Client: Which surface of the target, a HEPN domain-containing protein, does this minibinder cover?

Target: MTAQKIHLEKIKEHLQELKDAIAIGIEQRSATIGFHTSACAIDLIELYLHKTGKIPIGMQVKHEWFKRPKPGQKILPLAERNLKSDFPHKLAIIELLYSLEEKRNKLIYGHSTPPEIKQTLETFEKLQHILTEMLTAAGENFENAND

Starting binder: DEEEDDEDDANSPGFRARAREAIAAARQLMEAYDSGDEEEARAYDRQLAGVQDRMSPRQQERLRRILQRRAQ

The predicted pose of the binder on its target:
Amino acid sequence: MTAQKIHLEKIKEHLQELKDAIAIGIEQRSATIGFHTSACAIDLIELYLHKTGKIPIGMQVKHEWFKRPKPGQKILPLAERNLKSDFPHKLAIIELLYSLEEKRNKLIYGHSTPPEIKQTLETFEKLQHILTEMLTAAGENFENAND
Amino acid sequence: DEEEDDEDDANSPGFRARAREAIAAARQLMEAYDSGDEEEARAYDRQLAGVQDRMSPRQQERLRRILQRRAQ
Repeated sequence: MTAQKIHLEKIKEHLQELKDAIAIGIEQRSATIGFHTSACAIDLIELYLHKTGKIPIGMQVKHEWFKRPKPGQKILPLAERNLKSDFPHKLAIIELLYSLEEKRNKLIYGHSTPPEIKQTLETFEKLQHILTEMLTAAGENFENAND
Repeated sequence: DEEEDDEDDANSPGFRARAREAIAAARQLMEAYDSGDEEEARAYDRQLAGVQDRMSPRQQERLRRILQRRAQ
């Protein structure tokens, strides 16, 4: 099994966990949603960057790279320092990843409101849509992703 | 569970034990995920879900308030 096949299996598993969590109830499963949206988004962008050769072989993308810089921060954000390559929709993807990372802790600790949980899911759905289209354009086949 | 005090299950000894377990599982989930151990993080996510399934809606609401104070 190739490393790209392993990423696809992890993505499928995260998507299934999210589907199950939504069916149970977003208030009862906010931690599951917070973890799996973050992990799945990271797996998607990591797969894309490896598939297109935009990060070194063996390099992992970390969710901590997407901590939004504070106003007036002089040190380059980790996302800019680690993702120097250009790729489609880069600024939009980074902004959506910042938005996910900002909410992850509240969801995992269970003190998010239902609107905040829904907003996290909407942010993830936008990321998934963009990244899936980019992966398809790069030759990745997601025929079994929605099984 | 009729053995528990029905008038205040949110303050019962069982709630305090479940709340400590939930807080520990959430922290362990965060630590495992931050270290890159997704399989361990997934295990703690399942543990946290199991604790939450053993809580009443009132117990879950009180836990959220406790966690909100700690997040400050």

Consultant: A mostly helical face. Binder helix 1 lies against the target's F35, I108 and Y109, helix 2 runs past its F35, T32 and R29, and helix 3 reaches the loop around its H111. Every structure and every effect on binding here is computed, not measured.

Client: The first step is R64M/L67M in binder helix 3. R64 grazes the target's E27, G110 and H111, and L67 rests against its Y109. Is binding gained or reduced?

Consultant: Reduced, by prediction, so the starting design remains the baseline. M67 still meets the target's Y109, but binder A26 loses that ring and binder L48 loses the target's A31. The helices may settle less snugly, though neither replacement can be singled out.

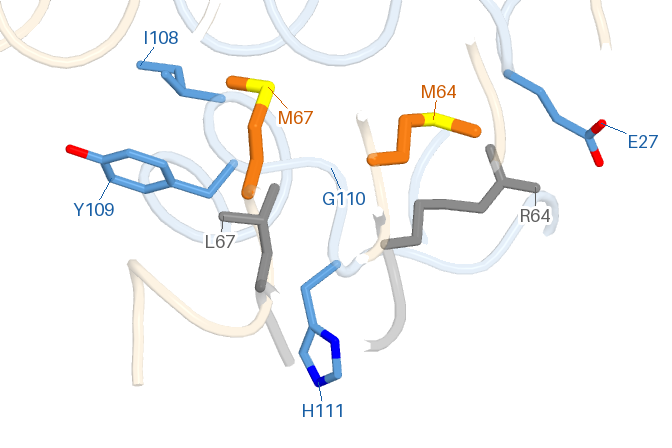
R64M/L67M beside target E27, Y109 and H111, with old side chains gray, new ones orange and target residues blue. Dashes in these pictures mark polar contacts in a single prediction; some don't hold up in repeat predictions, and the text doesn't count them.

Client: Binder A41, in helix 2, sits against the target's F35. Characterise the effect of A41V.

Consultant: Very unfavourable: predicted binding suffers badly, and no reliable complex emerges. Valine branches right beside the backbone, and there is probably too little room for that next to the ring.

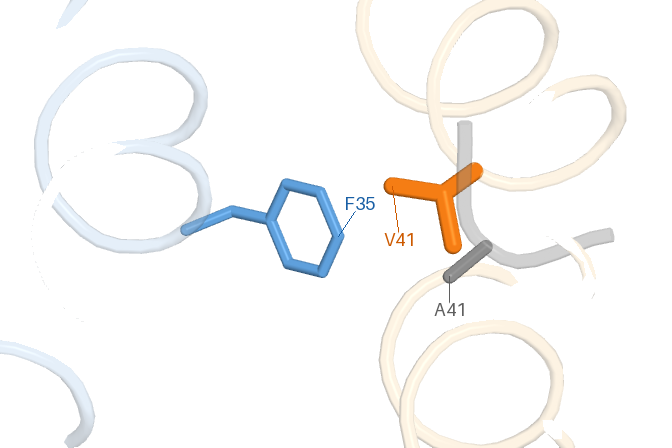
A41V with target F35.

Client: Binder A26, in helix 1, touches the target's I108 and Y109. Is A26F affinity-enhancing, affinity-reducing or neutral?

Consultant: Strongly affinity-reducing in the prediction. The binder has no convincing placement, which suggests that the helix lies too close to the target here to admit an aromatic ring.

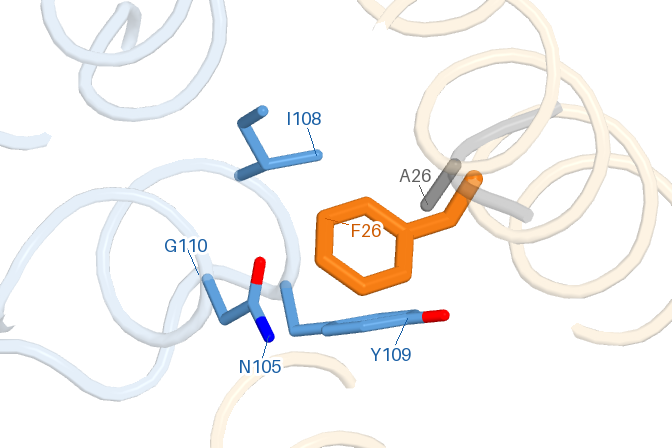
A26F laid onto the earlier pose, near target I108 and Y109.

Client: Binder A49 contacts the target's R29, and binder L67 its Y109. Does A49Q/L67V improve affinity?

Consultant: Yes, predicted affinity improves greatly, and this becomes the baseline. Q49 keeps the contact with the target's R29 and hydrogen-bonds to its E17 and T32. V67 lies against the target's H111 and bonds to it through the backbone, while binder Q52 gains a hydrogen bond to the target's R29. Glutamine's amide plausibly reaches polar partners that alanine cannot, but the two replacements share the credit.

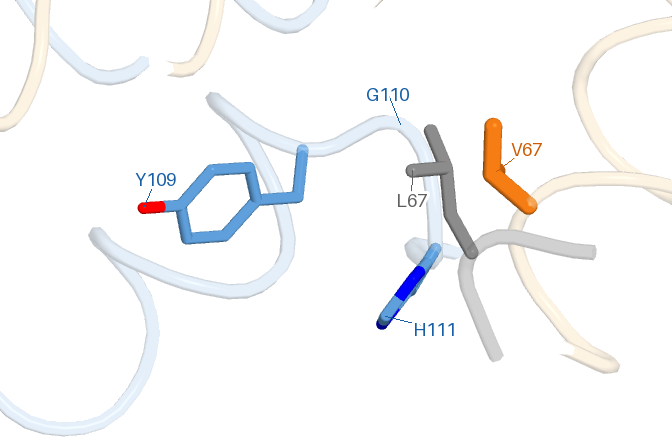
L67V beside target Y109, G110 and H111.

Client: Rate A41M/Q72W. Binder A41 touches the target's F35, while Q72, at the binder's tip, has no lasting partner.

Consultant: Very harmful to predicted binding, most likely. M41 still meets the target's F35 and W72 finds its Y109, but binder Y33 loses its hydrogen bonds to the target's S38 and A39. Given the valine result, I suspect that bulk at 41 pushes the binder away, although the tryptophan could contribute.

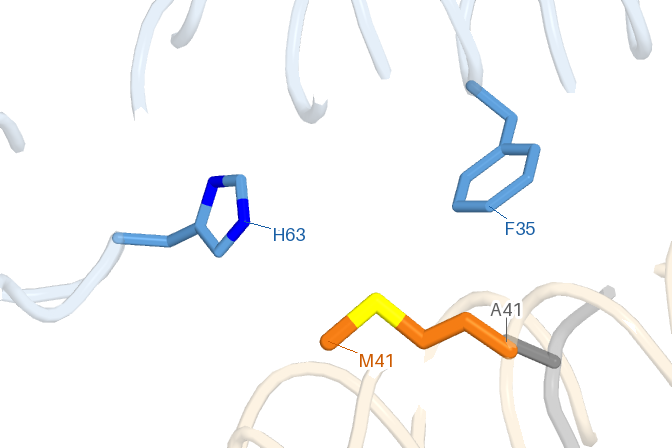
A41M with target F35 and H63.

Client: Binder R16, in helix 1, makes no consistent contact with the target. Is binding gained or reduced with R16K?

Consultant: Neither; the prediction is about the same, so the baseline keeps arginine. Lysine also stays clear of the target and preserves the charge, presumably leaving little to change.

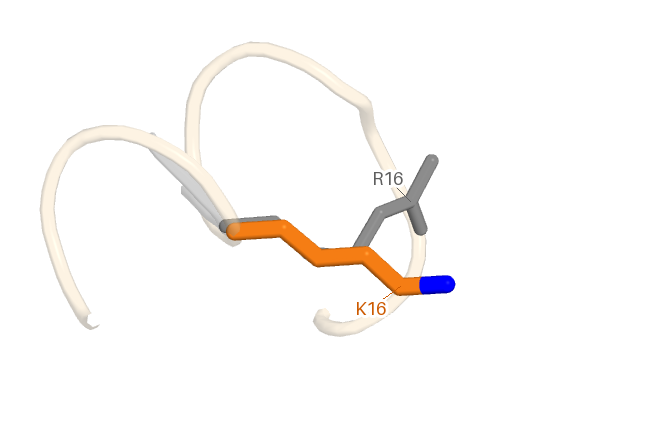
R16K, with no target residue close enough to draw.

Client: Binder Q52, in helix 2, hydrogen-bonds to the target's R29 and the backbone of its Q28. What is the effect of Q52E?

Consultant: Very unfavourable: modelled binding suffers heavily. The binder adopts a different pose, with E52 forming a salt bridge to the target's R104 and a hydrogen bond to its Y109. Glutamate cannot donate hydrogen bonds as glutamine does, which may undermine the original arrangement. A new salt bridge means little when the whole binder has moved.

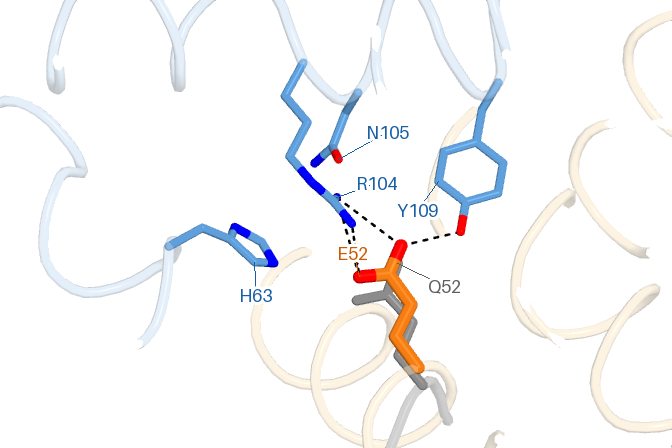
Q52E near target R104 and Y109, with the old binder laid onto the new pose.

Client: In the baseline, binder A26 touches the target's I108. How would you classify A26S?

Consultant: Neutral for predicted affinity, and it is not kept. The serine hydrogen-bonds to the backbone of the target's I108 without evident benefit. Taken with the phenylalanine result, this suggests that size matters more here than polarity.

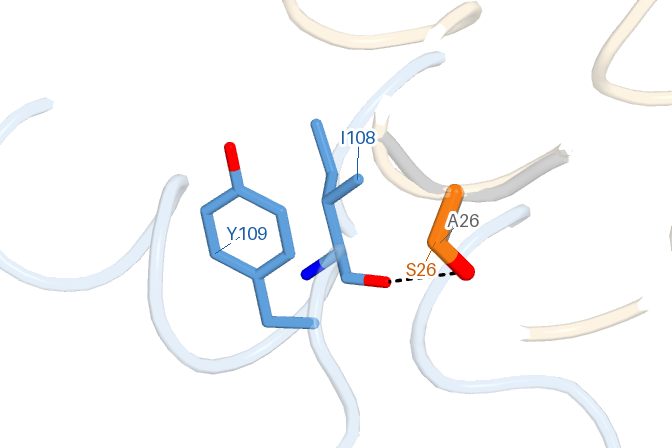
A26S beside target I108 and Y109.

Client: Binder L29 lies against the target's F35 and I108. Binder D34 bonds to its H63 and forms a salt bridge with its R104, though close to its like-charged E64. Does L29V/D34S improve affinity?

Consultant: No, predicted affinity drops sharply, with no dependable pose. Valine may be too short to span the hydrophobic patch, and serine gives up the charge pairing. Either loss could be responsible.

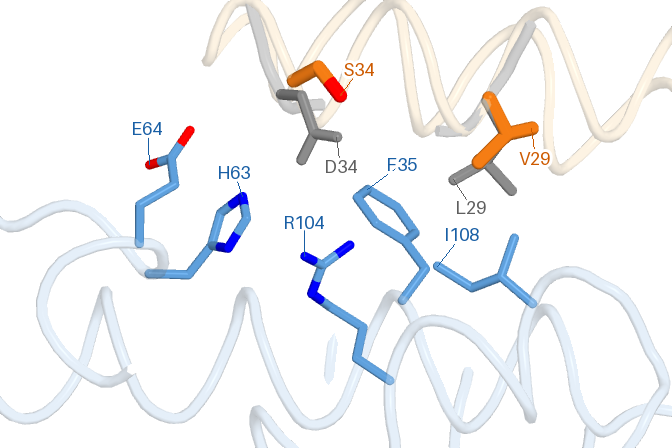
L29V/D34S laid onto the earlier pose, with target F35, H63, R104 and I108.

Client: Binder M30, in helix 1, contacts the target's R104, N105, I108 and Y109. How do you rate M30V?

Consultant: Beneficial, most likely: predicted binding improves, and this is the new baseline. V30 gives up the target's R104 but keeps the others, and the backbone of binder Y33 gains a hydrogen bond to the target's H63. A compact, less flexible side chain may let the helix seat better.

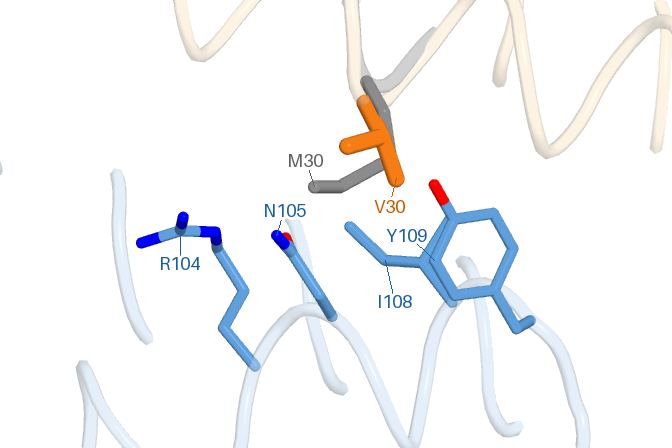
M30V among target R104, N105, I108 and Y109.

Client: Binder R42 forms a salt bridge with the target's E13 and touches its F35; binder R64 now pairs with its E27. Is binding gained or reduced with R42E/R64E?

Consultant: Greatly reduced in the prediction, which finds no trustworthy complex. Both replacements put a negative charge where arginine faced a glutamate, so repulsion is the likely cause, though their shares are unknown.

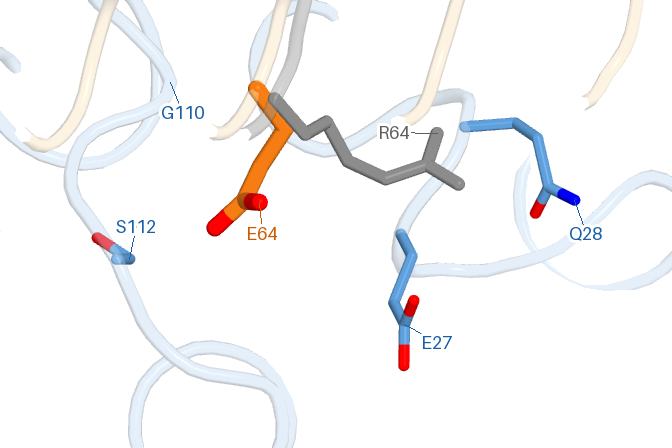
R64E laid onto the earlier pose, near target E27 and Q28.

Client: Binder R70, in helix 3, has no regular partner on the target. Characterise R70A.

Consultant: Neutral: computed binding is essentially unaltered, and the baseline stands. Alanine makes no steady contact either, so this position seems to contribute little to the interface.

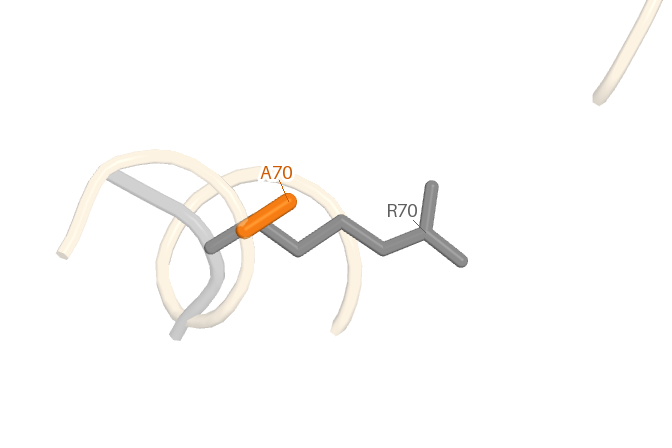
R70A, with no target residue near enough to show.

Client: Binder L48 just brushes the target's A31. Binder Q68 rests on its H111 and hydrogen-bonds to the backbone of its S112. Where does L48H/Q68E fall for affinity?

Consultant: It is predicted to be strongly affinity-reducing, and the binder finds no credible position. Histidine might disturb the packing around helix 2, or glutamate might suit the target's loop poorly. The contacts don't settle which.

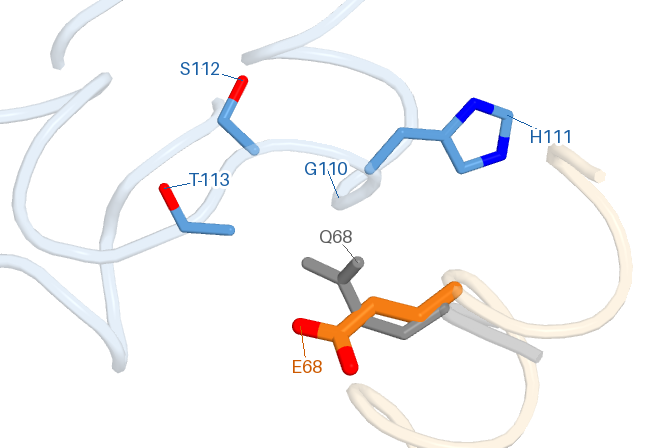
Q68E laid onto the earlier pose, beside target H111 and S112.

Client: Does Q68L, replacing that same binder glutamine by the target's H111 and S112, improve affinity?

Consultant: No, predicted affinity is steady, so glutamine stays. Leucine keeps the contact with the target's H111, while the bond to its S112 disappears, as does the salt bridge between binder R64 and target E27. Neither appears essential.

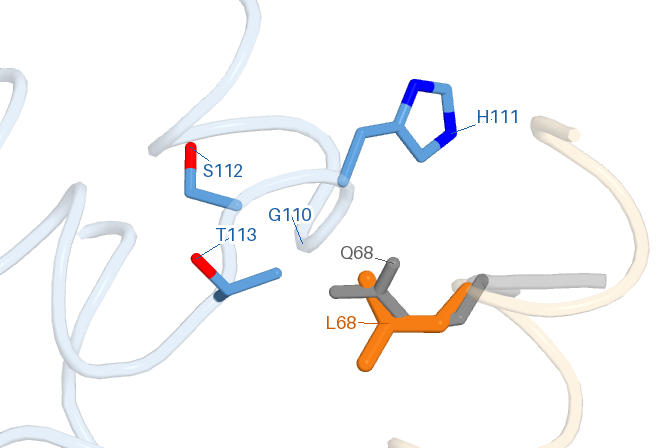
Q68L beside target H111 and S112.

Client: Rate A25L/R64Q. Binder A25 has no stable target contact, and binder R64 pairs with the target's E27.

Consultant: Most likely neutral for predicted binding, and neither is carried forward. L25 stays off the target, and Q64 only skims its E27, G110 and S112. The salt bridge again looks dispensable, which hints that the earlier double charge reversal suffers from repulsion at 64 or from losing binder R42.

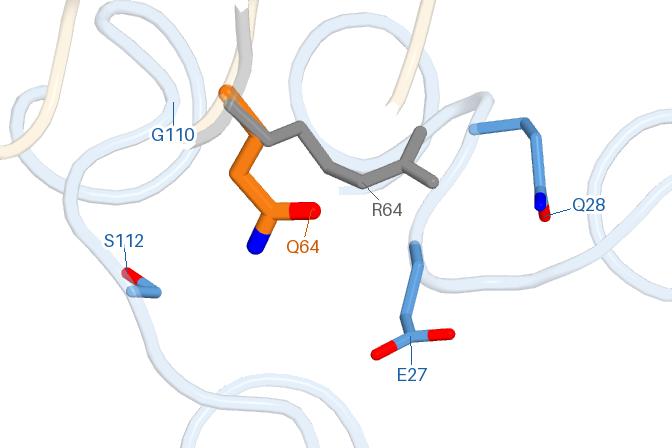
R64Q near target E27, G110 and S112.

Client: Binder R27, in helix 1, makes only glancing contact with the target's Y109. Is binding gained or reduced with R27K?

Consultant: Neither; it is computed to be about the same, and the baseline holds. Lysine grazes the ring just as lightly, so the swap probably alters little.

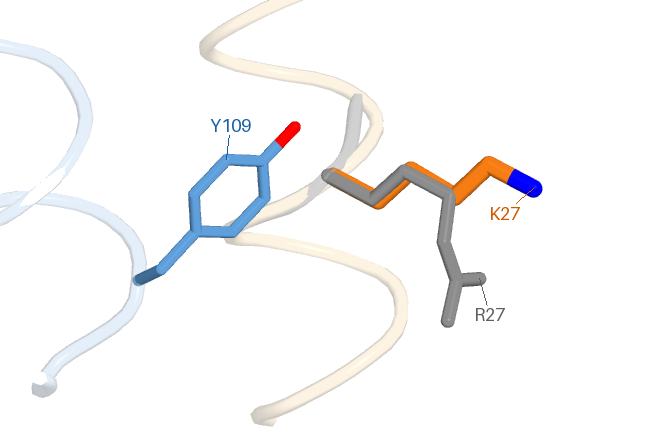
R27K with target Y109.

Client: Which design is best overall?

Consultant: The one carrying M30V/A49Q/L67V. Its modelled interface is confident, and its predicted binding is far better than the starting design's.

Final binder: DEEEDDEDDANSPGFRARAREAIAAARQLVEAYDSGDEEEARAYDRQLQGVQDRMSPRQQERLRRIVQRRAQ

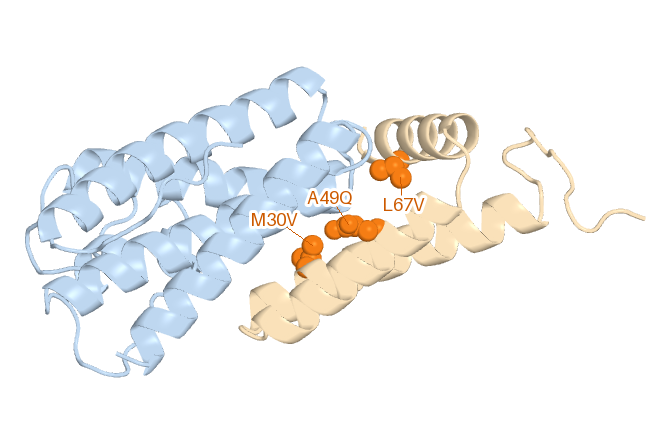
The whole final complex, with the target pale blue, the binder pale orange and side chains that differ from the start as orange spheres.

Client: What does this target want from a binder?

Consultant: The predictions favor a close hydrophobic fit over the target's F35, I108 and Y109. In the binder, that means leucine at 29, compact valine at 30, alanine at 41 and a small residue at 26. Binder Y33, never varied, adds ring contacts and hydrogen bonds to the target's S38, A39 and H63.

Around that core, they favor neutral amides at binder 49 and 52, facing the target's E17, T32, Q28 and R29. Valine at 67, favored together with Q49, ends up against the target's G110. The best model also pairs binder D34, E38, R42, R46 and D53 with target R104, K10, E13, E17 and R29 respectively, though none of these bridges is tested alone.

Binder positions 16, 25, 27 and 70 seem tolerant of the replacements tried, and 64 and 68 can accept an uncharged substitute. The predictions argue against bulk at 26 or 41, glutamate at 52, and the combinations R64M/L67M, L29V/D34S, L48H/Q68E and R42E/R64E, the last of which sets acids against the target's own glutamates.